# Nanobody edits against Type VII secretion system extracellular protein C

The target is bacterial Type VII secretion system extracellular protein C.

Target sequence: MNFNDIETMVKSKFKDIKKHAEEIAHEIEVRSGYLRKAEQYKRLEFNLSIALDDVESTAKDVQTAKSSANKDSVSVKGKAPNTLYIEKRNLMKQKLEMLGEDIDKNKESLQKAKGIAGEKASEYFNKAMN

Starting nanobody (numbered sequentially, not by an antibody scheme): QVQLVESGGGLVQAGGSLRLSCAASGLTFSSYAMGWFRQAPGKEREFVAAIFTSGSTNYADSVKGRFTISRDNSKNTQYLQMNSLKPEDTAVYYCAALRFRGGNVLNVDGYWGQGTQVTVSS

This is the structural model for those sequences.
Amino acid sequence: MNFNDIETMVKSKFKDIKKHAEEIAHEIEVRSGYLRKAEQYKRLEFNLSIALDDVESTAKDVQTAKSSANKDSVSVKGKAPNTLYIEKRNLMKQKLEMLGEDIDKNKESLQKAKGIAGEKASEYFNKAMN
Amino acid sequence: QVQLVESGGGLVQAGGSLRLSCAASGLTFSSYAMGWFRQAPGKEREFVAAIFTSGSTNYADSVKGRFTISRDNSKNTQYLQMNSLKPEDTAVYYCAALRFRGGNVLNVDGYWGQGTQVTVSS
Repeated sequence: MNFNDIETMVKSKFKDIKKHAEEIAHEIEVRSGYLRKAEQYKRLEFNLSIALDDVESTAKDVQTAKSSANKDSVSVKGKAPNTLYIEKRNLMKQKLEMLGEDIDKNKESLQKAKGIAGEKASEYFNKAMN
Repeated sequence: QVQLVESGGGLVQAGGSLRLSCAASGLTFSSYAMGWFRQAPGKEREFVAAIFTSGSTNYADSVKGRFTISRDNSKNTQYLQMNSLKPEDTAVYYCAALRFRGGNVLNVDGYWGQGTQVTVSS
């Protein structure tokens, strides 16, 4: 898997996931009695757990790519600097660092959204039982 | 073509144990979260347990402490060990292979088995 494939996947797959989770939560809040809200928040929490698992797997792929990019290739024969190769490698390293930061932000957002969904599920379950 | 095939269901007395297996083919098993869902007659399908690609697990409250999910990526198989079975565990149990698809909603892409019956008698 090359860098462009990883970047495209991250940007398209995880785009606006916090916003989407908030929209689902809003729909839950406007629709249902307490037991149904509890069940819907539990379903949302589960779906967020699947998304979090996938982003953690993607983070491992990015770390593997970073490790490969940090291996130096030795310049062959002492020709004038292999500038195109070095610039391309350094650009790739920079892009991989930025992608890693994007993945970390998505992971944090998913962890927070999942935590909130779980807390809401418990809150409404307790209300339904009392 | 993706296939998930459950086995190990049957009739058991309350307090007994069963072990369900789900063999998968036609997918990269290690890249999927795996799960078990169940459906009793006249009820909606409900979550039972999941095991993620990391090996982390998640259980429905009704089965915590009694059920254990596991996976063997080398055999493309997941398992559900069900102990201390109760009549309310009676259902068709479905194997699921799940991953996040992406997009504007929380789309979870899933493949499902045909199910195996578990019946727990008093």

All structures and effects on binding described here come from a prediction model, not from experiments.

## Round 1: Gly103 to Ser

Changing Gly103 to Ser in CDR3 makes the modelled interface deteriorate sharply. The glycine's backbone hydrogen-bonds to target His20, whereas the serine variant cannot be placed reliably on the target. The loop may need a backbone shape that glycine adopts more easily. The parent, meaning the best design so far, remains the starting nanobody.

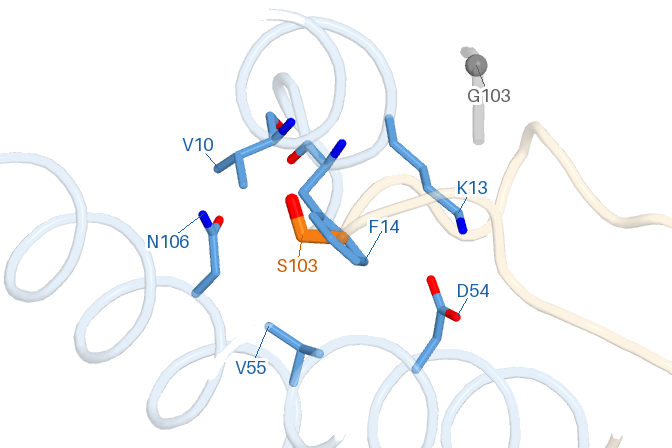
Gly103 to Ser, overlaid on the parent's pose near target Lys13, Phe14 and Asp54, with the old side chain gray, the new one orange and target residues blue. Throughout, dashed lines are the polar contacts of just the one model drawn; the text counts only contacts that most of the models share.

## Round 2: Leu106 to Phe

With Leu106 changed to Phe in CDR3, the score is essentially unchanged. Leucine rests against target Ile24, and the larger ring also reaches Asn47. Binder Val105 picks up target Leu44, but binder Val108 loses Asn47, so the gains and losses may cancel. Leu106 stays.

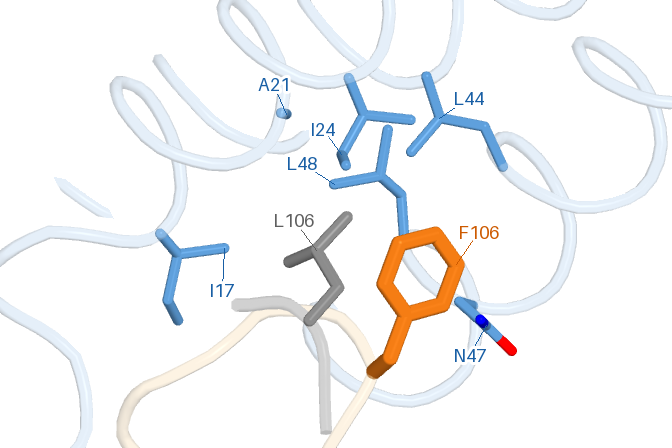
Leu106 to Phe, with target Ile24, Leu44 and Asn47.

## Round 3: Val105 to Pro

Val105 to Pro, also in CDR3, leaves the modelled interface about level with the parent's. Valine only grazes target His20, while proline lies against Ile17, His20, Ala21, Ile24 and Leu48. This broader, mostly hydrophobic contact brings no advantage, for reasons the contacts do not reveal. The edit is not kept.

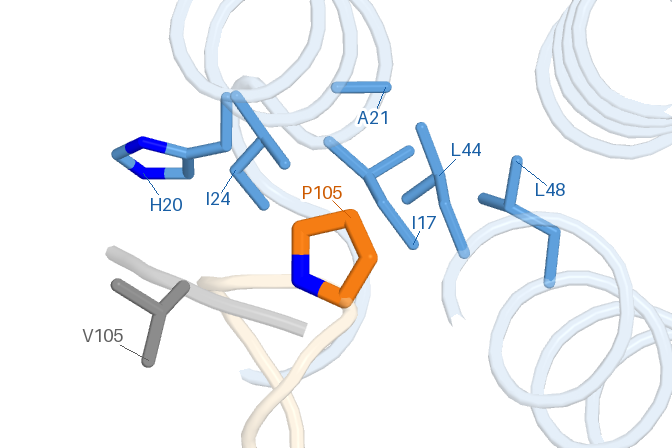
Val105 to Pro near target Ile17, His20, Ala21, Ile24 and Leu48, with the parent overlaid on the new pose.

## Round 4: Val105 to Asp

The modelled interface improves when Val105 becomes Asp. The aspartate itself only brushes target Ile24, but its neighbours gain contacts: binder Leu106 now meets target His20 and Ala21, and the backbone of binder Phe100 hydrogen-bonds to target Asp54. A charged side chain that prefers water may let the loop seat those neighbours better. This variant becomes the parent.

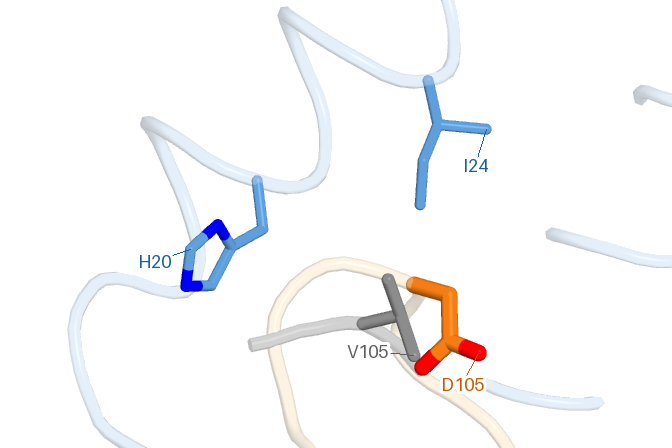
Val105 to Asp, with target His20 and Ile24.

## Round 5: Phe100 to Pro

Replacing Phe100 with Pro in CDR3 gives a design far inferior by the score. The phenylalanine sits among target Lys13, Phe14, Ile17, Ile50, Ala51 and Asp54, with backbone hydrogen bonds to Lys13 and Asp54. With proline, the model finds no dependable binding arrangement. Losing the ring probably matters, and proline also restricts the backbone and lacks an amide hydrogen to donate. Phe100 stays.

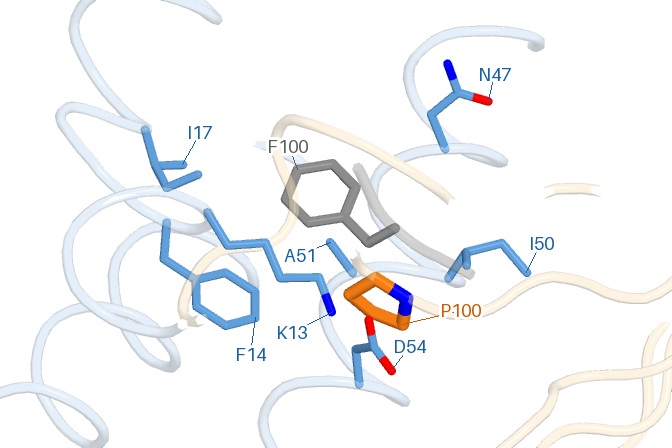
Phe100 to Pro, overlaid on the parent's pose among target Lys13, Phe14, Ile17, Ile50, Ala51 and Asp54.

## Round 6: Phe100 to Leu

Phe100 to Leu causes a large deterioration in the modelled interface. Leucine retains only target Ile50 and Ala51, and both backbone hydrogen bonds disappear. Binder Asn104 leaves target His20 for Lys13 and Asp16, hydrogen-bonding to the latter, and binder Arg99 is no longer near the like-charged Lys13. Hydrophobicity alone seems insufficient here without the ring's reach. The parent is unchanged.

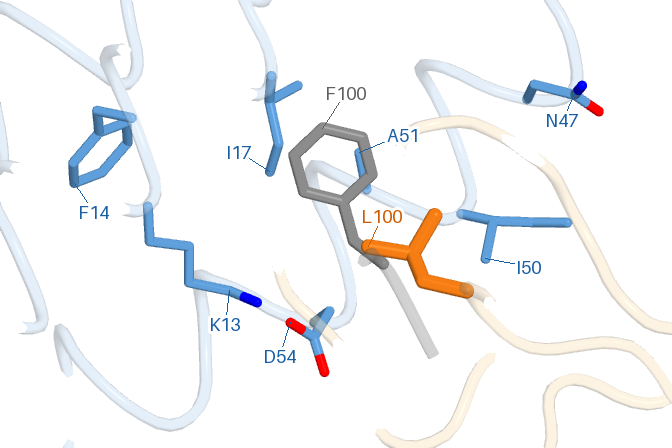
Phe100 to Leu, with target Lys13, Phe14, Ile17, Ile50, Ala51 and Asp54.

## Round 7: Thr53 to His

In CDR2, Thr53 to His makes no real difference to the score. Both residues lie against target Asp53 and hydrogen-bond to it through backbone and side chain. Histidine also reaches target Ser57, but preserving the bonds appears to matter more than extending the contact. Thr53 is retained.

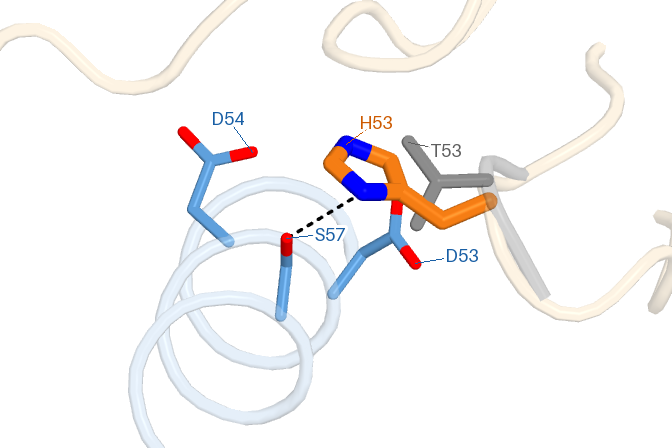
Thr53 to His, with target Asp53, Asp54 and Ser57.

## Round 8: Phe52 to Tyr

Phe52 to Tyr in CDR2 yields a design superior by the score. The ring still lies along target Ser49, Ile50 and Asp53, and the tyrosine adds a hydrogen bond to Ser49. The likely benefit is a hydroxyl that finds a polar partner without sacrificing any packing. The parent now carries Tyr52 and Asp105.

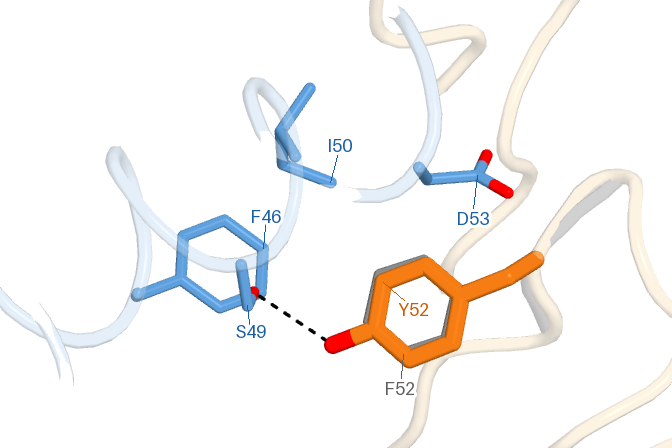
Phe52 to Tyr, with target Ser49, Ile50 and Asp53.

## Round 9: Ala33 to Tyr

When Ala33 in CDR1 becomes Tyr, the modelled interface deteriorates greatly. Alanine makes only glancing contact with target Ile50 and Asp53. The variant docks differently, with tyrosine against target Leu35, Glu39 and Phe125 and hydrogen-bonded to Glu39. This suggests that the original arrangement has no room for a large ring here. Ala33 stays.

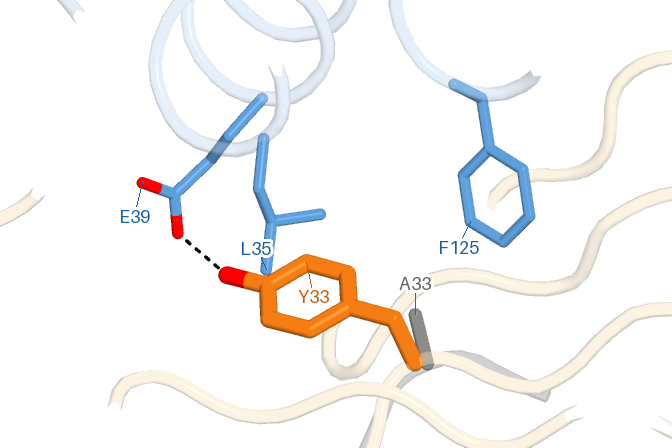
Ala33 to Tyr near target Leu35, Glu39 and Phe125, with the parent overlaid on the new pose.

## Round 10: Phe100 to Tyr

By the score, Phe100 to Tyr is far inferior to the parent. Tyrosine keeps target Ile17, Ala51 and Asp54 but loses Lys13, Phe14 and Ile50. Binder Gly103 gains a backbone hydrogen bond to target His20 and binder Leu106 reaches Ile17, without making up the deficit. Unlike at position 52, the hydroxyl forms no hydrogen bond to the target and may push the ring out of its largely nonpolar niche. The edit is dropped.

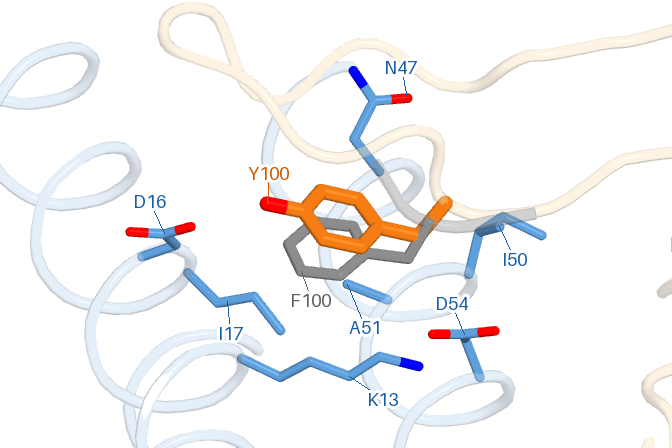
Phe100 to Tyr, with target Lys13, Ile17, Ile50, Ala51 and Asp54.

## Round 11: Arg99 to Gly

Arg99 to Gly in CDR3 brings a steep deterioration of the modelled interface. Arginine sits near target Lys13, a potentially repulsive pairing, while glycine just skims Ile50. The contacts do not explain the loss. One possibility is that glycine loosens the backbone immediately before Phe100. Arg99 remains.

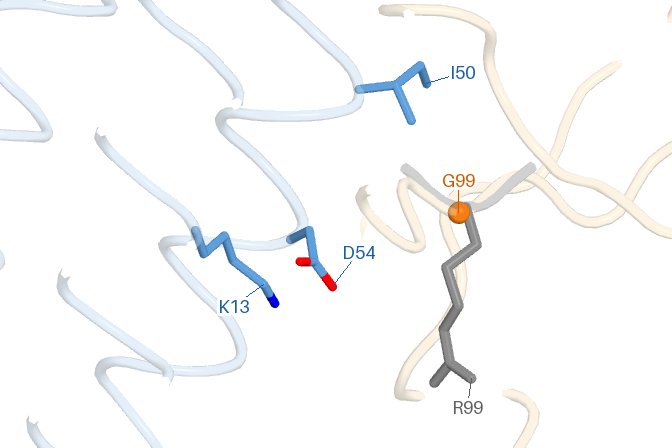
Arg99 to Gly, with target Lys13, Ile50 and Asp54.

## Round 12: Asp105 to Met

The design with Asp105 changed to Met is markedly inferior by the score. Where aspartate brushes target Ile24, methionine brushes Asn47. Binder Phe100 loses target Phe14, and framework Glu44 comes close to the like-charged target Glu39. The long nonpolar side chain seems to shift the binder while adding little packing of its own. Asp105 stays.

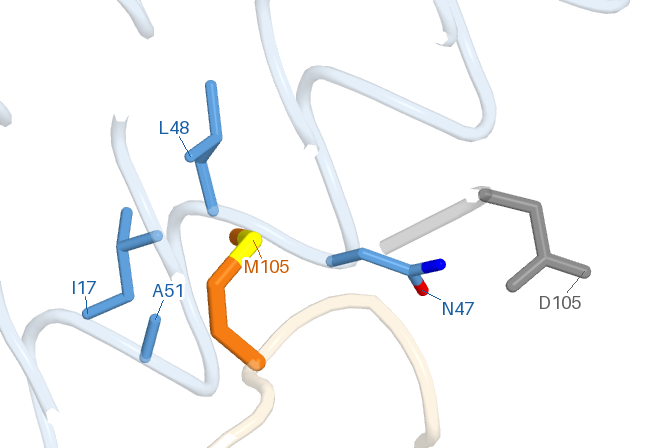
Asp105 to Met near target Asn47 and Leu48, with the parent overlaid on the new pose.

## Round 13: Thr53 to Asn

With Thr53 changed to Asn, the modelled interface deteriorates. Asparagine keeps the packing and backbone hydrogen bond to target Asp53 but loses the side-chain bond. Threonine and histidine both make that bond, so its absence is the likely cause. The parent keeps Thr53.

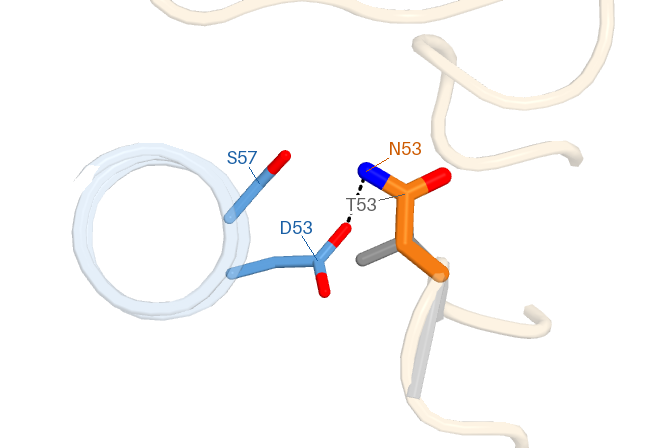
Thr53 to Asn, with target Asp53 and Ser57.

## Round 14: Asp105 to Val

Returning Asp105 to Val, now alongside Tyr52, makes the design far inferior by the score. In place of aspartate's faint contact, valine settles against target Ile17, Ala21, Ile24 and Leu48. However, binder Asn104 loses target His20, and binder Leu106 loses His20 and Ala21. A nonpolar residue here apparently competes with its neighbours for the same helical surface. The reversal is not adopted.

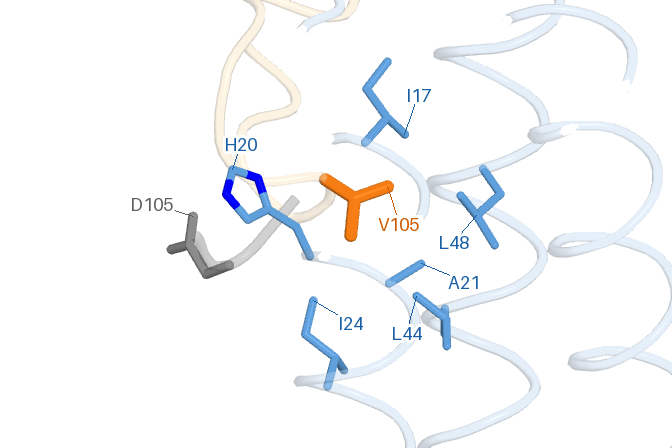
Asp105 to Val near target Ile17, His20, Ala21, Ile24 and Leu48, with the parent overlaid on the new pose.

## Round 15: Asn107 to Asp

The modelled interface holds steady when Asn107 in CDR3 becomes Asp. These similarly shaped residues both make only marginal contact with target Asn47, so the added charge probably has little to act on. Asn107 is retained.

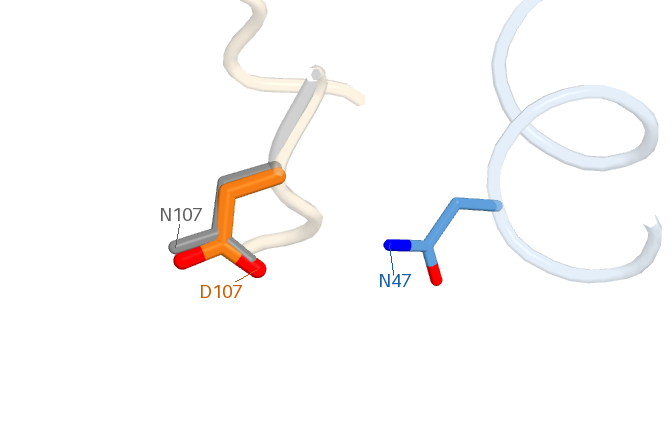
Asn107 to Asp, with target Asn47.

## Round 16: Phe100 to Val

Phe100 to Val leaves the design greatly inferior by the score. Like leucine, valine reaches only target Ile50 and Ala51, giving up Lys13, Phe14, Ile17 and Asp54. Binder Leu106 gains target Leu48, but this does not compensate. Valine appears too short to span the site, and Phe100 stays.

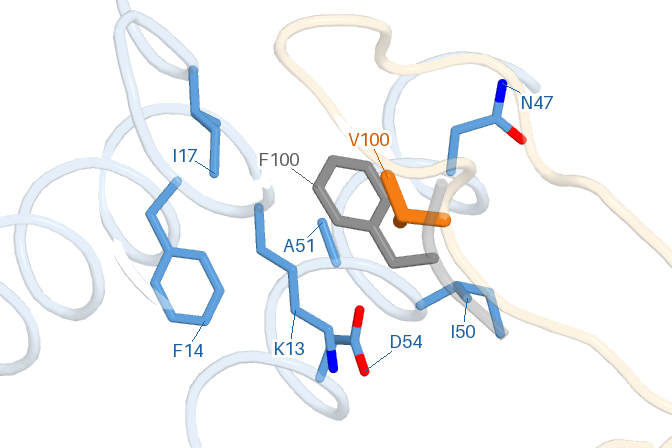
Phe100 to Val, with target Lys13, Phe14, Ile17, Ile50, Ala51 and Asp54.

## The resulting design

The best design comes from round 8 and combines Val105 to Asp with Phe52 to Tyr. It is far superior to the starting nanobody by the score, although confidence in its predicted interface is moderate.

Final sequence: QVQLVESGGGLVQAGGSLRLSCAASGLTFSSYAMGWFRQAPGKEREFVAAIYTSGSTNYADSVKGRFTISRDNSKNTQYLQMNSLKPEDTAVYYCAALRFRGGNDLNVDGYWGQGTQVTVSS

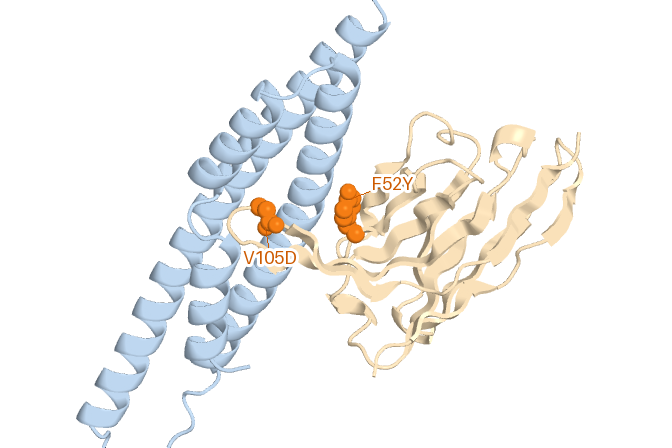
The final complex, with the target pale blue, the nanobody pale orange and the changed side chains, Tyr52 and Asp105, as orange spheres.

## What the predictions favor

The predictions favor phenylalanine at binder position 100, bridging the target's helical segments at Lys13, Phe14 and Ile17 and at Ile50, Ala51 and Asp54. In CDR2, they favor Tyr52, which both packs and hydrogen-bonds to target Ser49, and a residue at 53 whose side chain bonds to target Asp53, such as threonine or histidine.

Binder position 106 accepts leucine or phenylalanine against target Ile24. Next to it, aspartate is preferred at 105, apparently because it lets Leu106 reach target His20 and Ala21. Binder Phe37, Phe47 and Leu98 cover target Phe46, and Val108 meets Asn47 and Ile50, though none of these binder positions is varied here.

The predictions argue against smaller side chains or an added hydroxyl at binder position 100, nonpolar residues at 105, a bulky ring at 33, asparagine at 53, serine in place of Gly103 and glycine in place of Arg99. Extra contact at an edited residue is not enough to improve the modelled interface, and it can cost neighbouring residues their own contacts.